# Substitutions in a nanobody designed against GpW

The target is the GpW protein from Caulobacterales.

Target sequence: MTEAELNAGIDALTAAIASGELKVSYAGRTVEYRSIDELIRARDVLRGDLGRLSSNGVQRSRIIKTTVLM

Starting nanobody, numbered sequentially along the chain: QVQLVESGGGSVQAGGSLRLSCAASGSISSLDFVGWFRQAPGKEREGVAALIVREDDPYYADSVKGRFTVSLDNAKNTVYLQMNSLKPEDTALYYCAAVRRGGRGLLRPEGYDYWGQGTQVTVSA

Backbone model:
């Protein structure tokens, strides 16, 4: 999913968690969830995906080699 | 079994700020949701702001978004509602509510089992 689609999904799921509406549409999809807990988990997945998307715009690894010279 | 006591209500002029407090008698960490609701005379009770307690994850009604902030202080067993840029239409009796096992929308009154007695907020033009 694109960054825009992930943000739209996060926004749609946030509104659904507040209202209790279990049928949610975003990015051309409609999903019916079984519970508020499923909505929360789905949003957490999209937030994780958004975070990975930001990381992929950087190097493969961010291992900073620190030589402790004290 | 959970008792909730609201405080911090009062009268302010439009554009002013108030902070409401909700002290819980039991451990707040055992609750799924804590929320703030309000009821103006002749109107239905409506959700204002709520928290998923375990995640400290706030939700707001569109009418208050950007002006109100809900927060949790576990050490004091207290939930706060910071209300900024108050308007006359915010005038209402404000309630704190909680539920141990949430299954309804966070801003739906039907999803809450424990309720405080309310604290009045009055905003003058």
């Amino acid at each position: 999913m694109t960054e825009a689609e992930l943000n739209a999904g996060i926004d749609a799921l946030t509104a659904a968690i507040a209202s209790g509406e279990l049928k949610v549409s975003y990015a051309g999809r409609t999903v019916e969830y079984r519970s508020i807990d499923e909505l929360i988990r789905a949003r957490d997945v999209l937030r994780g995906d958004l975070g990975r998307l930001s990381s992929n715009g950087v190097q493969r690894s961010r291992i900073i080699k620190t030589t402790v010279l004290m | 079994q959970v008792q909730l006591v609201e405080s911090g209500g009062g009268s302010v002029q439009a554009g002013g700020s108030l902070r409401l407090s909700c002290a819980a008698s039991g451990s707040i960490s055992s609750l799924d949701f804590v929320g703030w609701f309000r009821q103006a005379p002749g109107k239905e009770r409506e959700g204002v702001a709520a928290l998923i307690v375990r995640e400290d994850d706030p939700y707001y009604a569109d009418s208050v978004k950007g002006r109100f902030t809900v927060s949790l202080d576990n050490a004091k067993n207290t939930v706060y509602l910071q209300m900024n840029s108050l308007k006359p239409e915010d005038t209402a009796l404000y309630y704190c509510a909680a539920v141990r096992r949430g299954g309804r929308g966070l801003l739906r009154p039907e999803g809450y089992d424990y309720w405080g007695q309310g604290t009045q907020v009055t905003v003058s033009a």

All structures and effects described here are computational predictions, and none has been checked by experiment.

## Gly105Asn and Leu106Ile

This double mutant in the nanobody's CDR3 ranks far worse than the starting sequence. In the parent, Gly105 grazes target residues 17 to 20 and Ile36, while the backbone of Leu106 hydrogen-bonds to that of target Ile17 and Ala18. The mutant cannot be placed reliably. A side chain at 105 may crowd this close approach, although the pair does not separate the two effects.

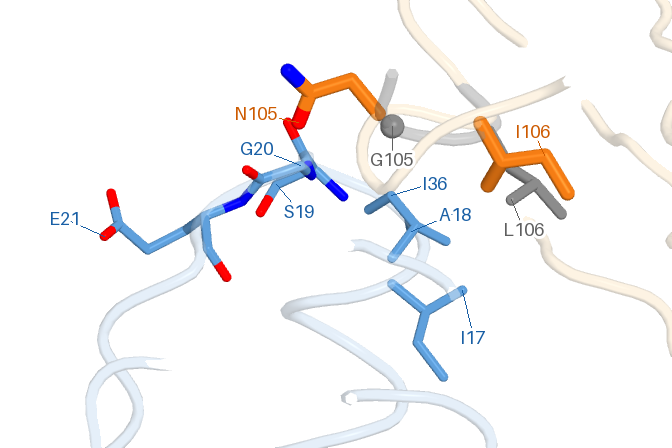
Gly105Asn and Leu106Ile overlaid on the parent pose near target Ile17 to Glu21, with old side chains gray, new ones orange and target residues blue. In every panel, a dashed line is a polar contact in that particular model; the text goes by what most predictions agree on, which may be fewer bonds.

## Leu106Phe

Phenylalanine at nanobody position 106 is disfavored by the calculation, and the binding geometry becomes uncertain. A rigid ring may be hard to accommodate while preserving the backbone hydrogen bonds that leucine makes with target Ile17 and Ala18.

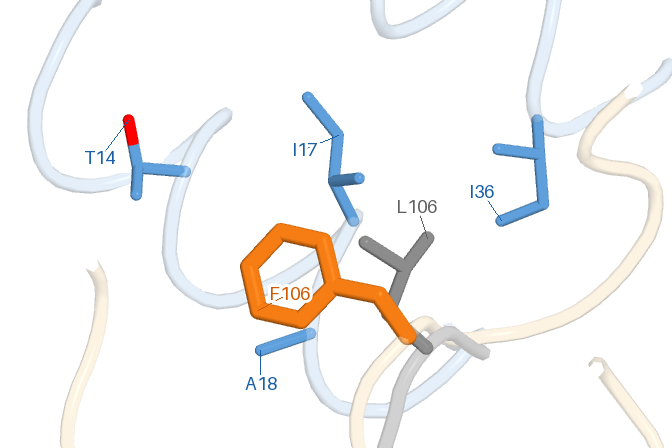
Leu106Phe with target Thr14, Ile17, Ala18 and Ile36.

## Gly105Leu and Arg108Tyr

Together these CDR3 substitutions are predicted to impair binding severely. They add bulk at the closely approaching glycine and replace the flexible arginine that rests against target Ser19 with a ring. No dependable complex emerges, and either change could be responsible.

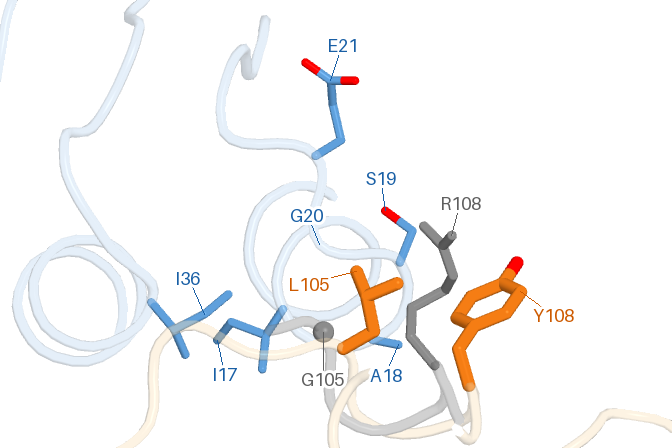
Gly105Leu and Arg108Tyr with target Ile17 to Glu21 and Ile36.

## Gly105Lys

The Gly105Lys mutant ranks much lower, with no well-defined position on the target. Here the loss of the nanobody's glycine is enough by itself. There may be no room for a side chain beside the end of the target helix, or CDR3 may need a backbone conformation that glycine adopts most easily.

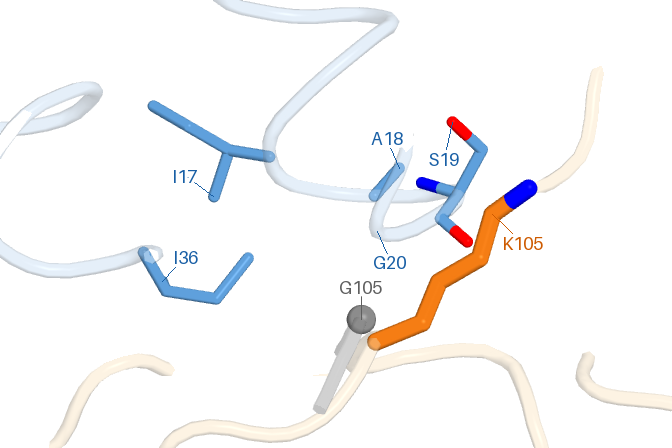
Gly105Lys overlaid on the parent pose near target Ile17 to Gly20 and Ile36.

## Phe33Met

Predicted affinity is lower with methionine at position 33 of CDR1, and the mutant's placement is unreliable. The parent phenylalanine only brushes target Ile36, which does little to explain the loss. Its ring may help support the neighboring binding loops.

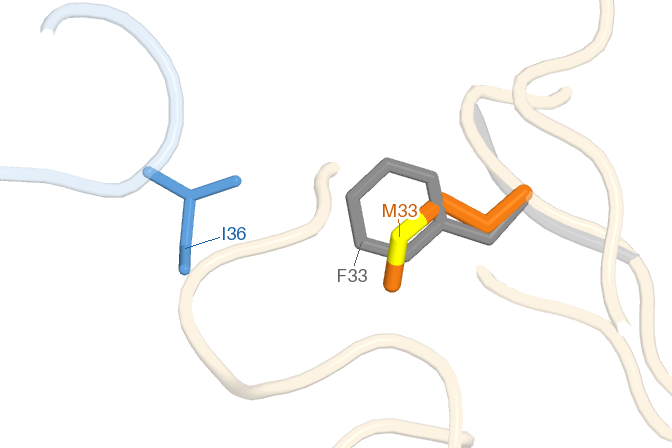
Phe33Met overlaid on the parent pose beside target Ile36.

## Tyr59His and Leu106Ile

The combination ranks better and becomes the parent sequence. In CDR2, His59 keeps the tyrosine's contacts with target Thr14 and Ile17 but gives up its contact and hydrogen bond with Arg43. In CDR3, Ile106 preserves the backbone hydrogen bonds and also nestles against target Ile17 and Ala18. This added nonpolar contact may outweigh the lost hydrogen bond, but the pair alone cannot assign the credit.

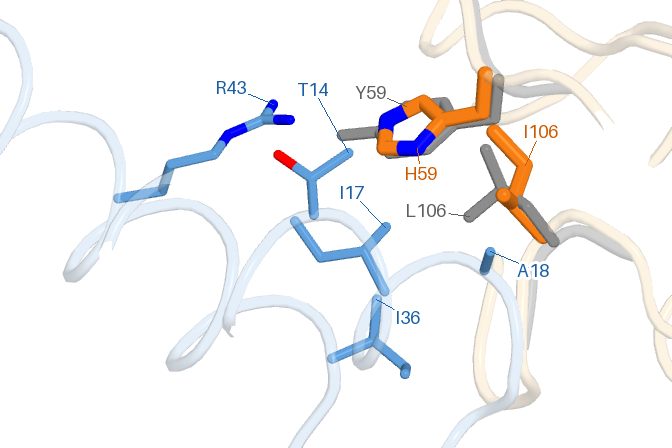
Tyr59His and Leu106Ile with target Thr14, Ile17, Ala18 and Arg43.

## Gly105Tyr

Tyrosine at nanobody position 105 is strongly disfavored by the calculation. The glycine's close approach to target residues 17 to 20 gives way to an uncertain arrangement. As with lysine, crowding or a distorted loop is a plausible cause.

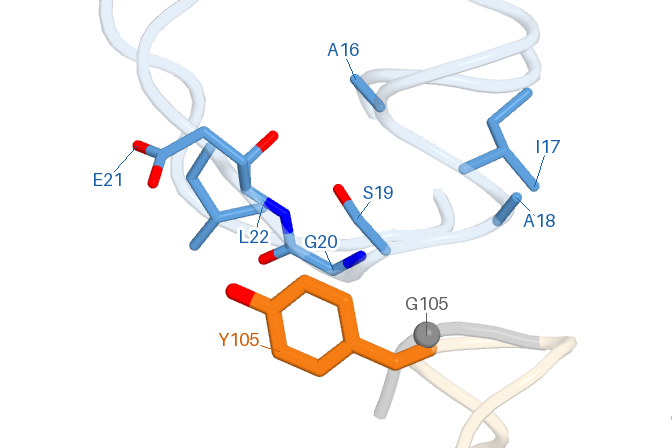
Gly105Tyr overlaid on the parent pose near target Ala16 to Leu22.

## Glu55Arg

Reversing this CDR2 charge is predicted to improve binding, and Arg55 joins His59 and Ile106 in the parent sequence. The glutamate lay close to target Asp44, pairing two negative charges. Arginine forms a salt bridge with that aspartate and also lies against target Ile40. The gain probably comes from turning repulsion into attraction while covering a hydrophobic side chain.

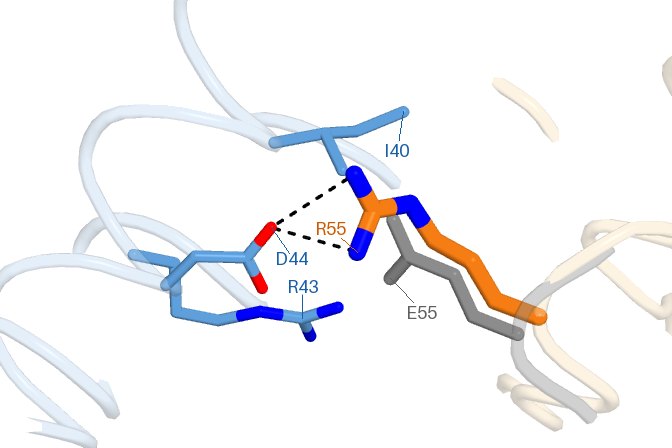
Glu55Arg with target Ile40, Arg43 and Asp44.

## Ile106Leu

Restoring leucine at nanobody position 106 ranks worse. The backbone hydrogen bonds and the contact with target Ile17 survive, but packing against Ala18 is lost. This reversion isolates a benefit of isoleucine in the present background, perhaps because branching nearer the backbone fits the helix surface better.

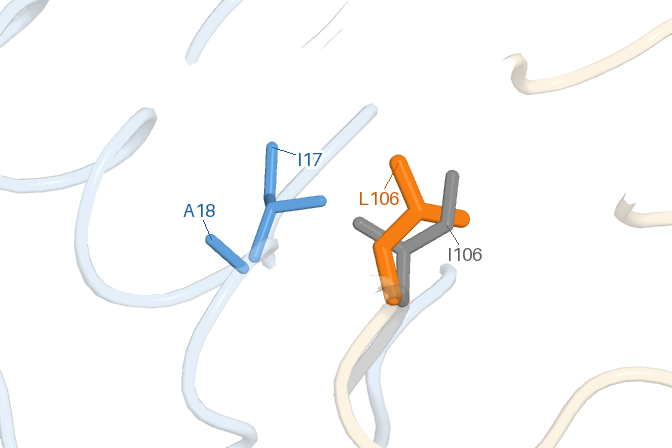
Ile106Leu with target Ile17 and Ala18.

## Arg108Lys

Predicted affinity is essentially unchanged by this CDR3 substitution, and arginine is retained. Both long, positively charged side chains rest against target Ser19, suggesting that this contact does not require arginine's guanidinium group.

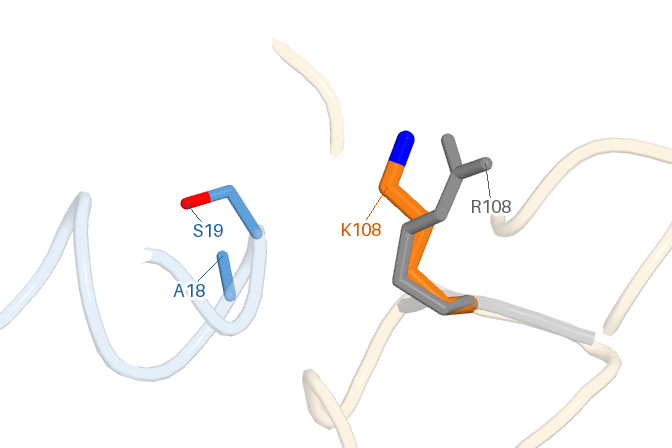
Arg108Lys with target Ala18 and Ser19.

## Ile52Leu

The Ile52Leu mutant ranks level with the parent, which keeps isoleucine. Either isomer gives CDR2 a hydrophobic contact with target Ile40, so the position of the branch seems to matter little here.

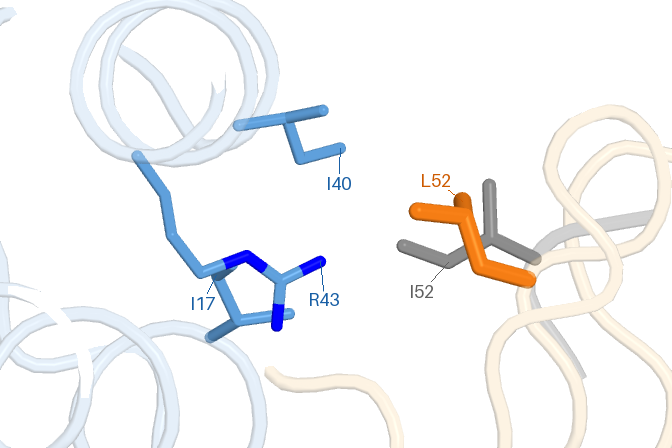
Ile52Leu with target Ile17, Ile40 and Arg43.

## Ile106Tyr

With tyrosine at nanobody position 106, predicted affinity is far lower. Isoleucine fits against target Ile17 and Ala18, whereas the mutant has no trustworthy placement. Taken with phenylalanine, this suggests that the site accommodates aromatic rings poorly.

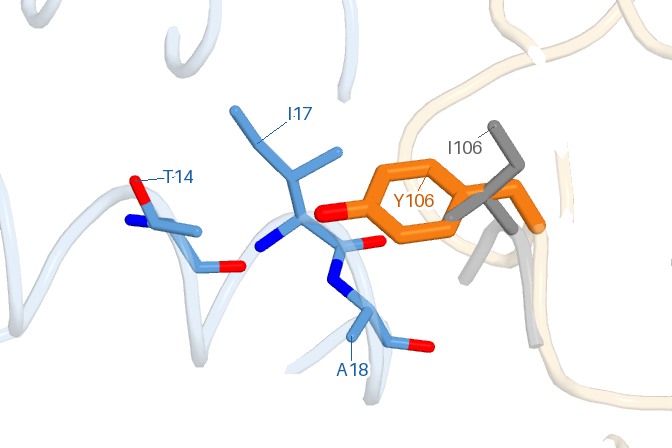
Ile106Tyr overlaid on the parent pose near target Thr14, Ile17 and Ala18.

## Ile52Thr

Threonine at nanobody position 52 ranks lower. It is branched like isoleucine but smaller and more polar, and the packing against target Ile40 dwindles to a glancing contact. The position appears to need enough nonpolar bulk to reach its partner.

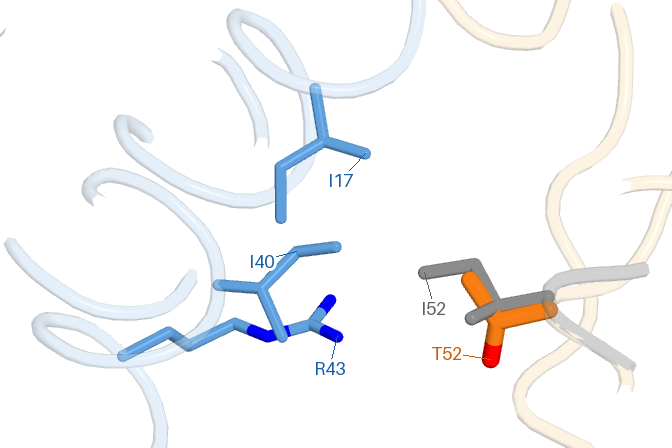
Ile52Thr with target Ile17, Ile40 and Arg43.

## Asp57Thr

This CDR2 substitution is predicted to impair binding greatly. Aspartate forms a salt bridge with target Arg43, whereas the neutral threonine makes no persistent contact and the nanobody adopts a different pose. The charge pair probably helps fix the orientation of the complex.

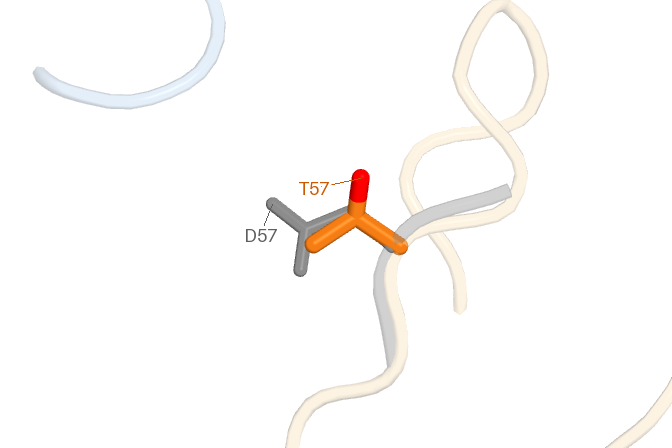
Asp57Thr with the parent nanobody overlaid on the mutant pose, where no target residue is near enough to be drawn.

## Gly105His

The Gly105His mutant ranks far worse and cannot be positioned with confidence. Histidine, lysine and tyrosine differ in chemistry, yet each disrupts the nanobody's approach to target residues 17 to 20. The likely common cause is the loss of glycine's small size or backbone freedom.

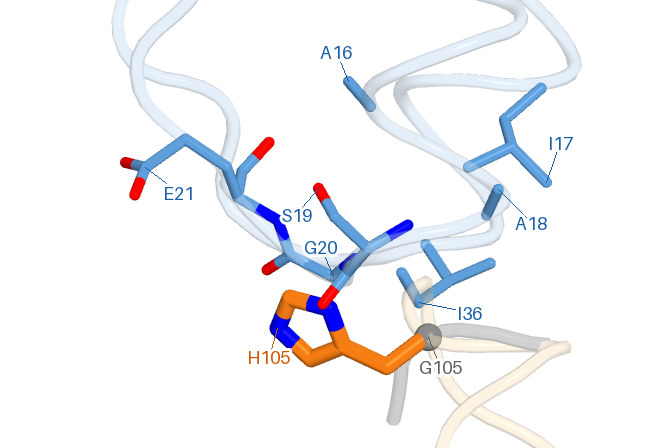
Gly105His overlaid on the parent pose near target Ala16 to Glu21 and Ile36.

## Ile52Met and Arg55Thr

The calculation disfavors this CDR2 pair. Both parent residues touch target Ile40, and Arg55 also pairs with Asp44. In the mutant the nanobody sits differently, with Met52 against target Thr14, Ala15 and Ala18, and Thr55 against Asp11. Losing the salt bridge may release the original pose, but methionine's effect is not isolated.

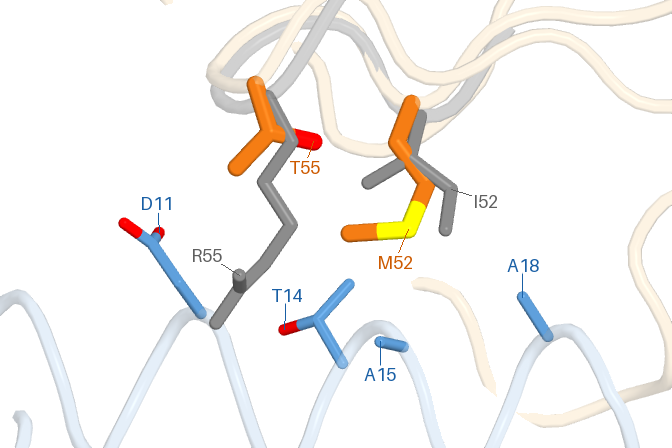
Ile52Met and Arg55Thr near target Asp11, Thr14, Ala15 and Ala18, with the parent nanobody overlaid on the mutant pose.

## Leu107Val

Valine at position 107 of CDR3 ranks much lower. Its own contacts do not explain why, since it keeps both the backbone hydrogen bond and the packing with target Ala18.

Elsewhere, nanobody His59 trades target Thr14 and Ile17 for Ala18, and Ile106 no longer packs against Ala18. Nanobody Arg55 approaches the like-charged target Arg41, while Asp57 gains a salt bridge with target Arg47. The shorter side chain may shift the whole interface into a poorer fit.

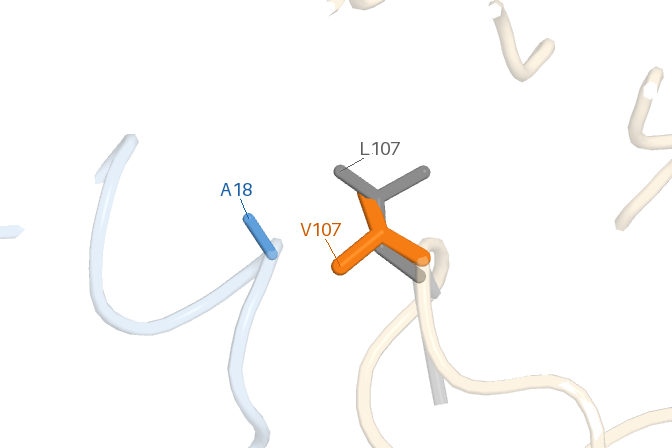
Leu107Val with target Ala18.

## His59Leu

Leucine at nanobody position 59 is favored by the calculation and enters the parent sequence. It keeps histidine's contacts with target Thr14 and Ile17 and extends to Ala18. An aliphatic side chain plausibly suits this largely nonpolar helix face better than a polar ring.

Other adjustments may contribute. Nanobody Phe33 now meets target Ile40, and Asp57 gains a salt bridge with target Arg47, though it also nears the like-charged Asp44. Nanobody Ile106 gives up its packing against target Ala18.

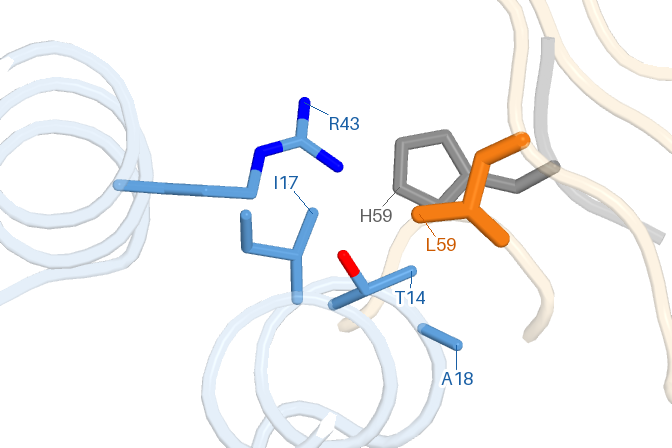
His59Leu with target Thr14, Ile17, Ala18 and Arg43.

## Ile106Asn

Predicted affinity is much lower for Ile106Asn, and no reliable complex is obtained. Asparagine could in principle make the same backbone hydrogen bonds, but its polar amide is a poor replacement for isoleucine against target Ile17. Nanobody position 106 thus seems to need hydrophobic character as well as a suitable size.

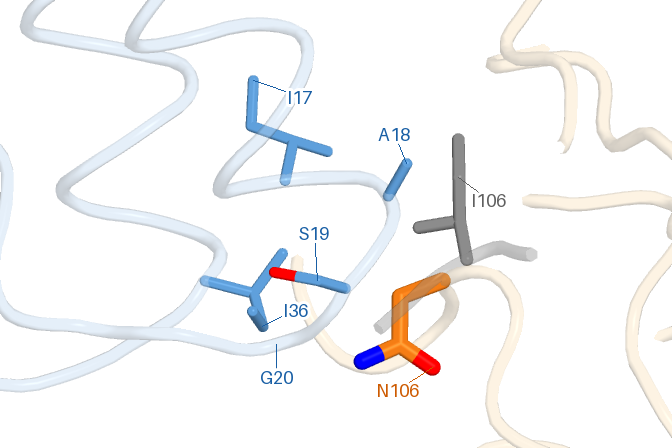
Ile106Asn with target Ile17 to Gly20 and Ile36.

## The final design

The best sequence carries Glu55Arg, Tyr59Leu and Leu106Ile. It ranks far better than the starting nanobody, and its interface is predicted with confidence.

Final sequence: QVQLVESGGGSVQAGGSLRLSCAASGSISSLDFVGWFRQAPGKEREGVAALIVRRDDPLYADSVKGRFTVSLDNAKNTVYLQMNSLKPEDTALYYCAAVRRGGRGILRPEGYDYWGQGTQVTVSA

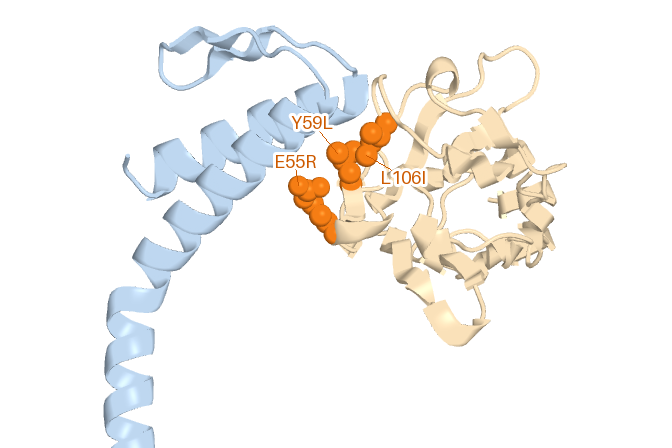
The final complex, with the target pale blue, the nanobody pale orange and the side chains that differ from the start as orange spheres.

## What GpW wants from a binder

On the target helix bearing Thr14, Ile17 and Ala18, the predictions favor aliphatic side chains, with leucine at nanobody position 59 and isoleucine at 106. The backbones of nanobody residues 106 and 107 hydrogen-bond near the end of this helix, and the calculation prefers to keep Gly105 and Leu107 there. Position 108 accepts arginine or lysine against target Ser19.

On the helix bearing Ile36 and Ile40, the predictions favor phenylalanine at nanobody position 33 and isoleucine or leucine at 52. The adjacent charges call for complementary partners: nanobody Arg55 for target Asp44, and nanobody Asp57 for target Arg43 and Arg47.

The changes to avoid, according to the calculation, are a bulky side chain at nanobody position 105, an aromatic or polar one at 106, valine at 107, methionine at 33, a small polar residue at 52, a negative charge at 55 and loss of the negative charge at 57.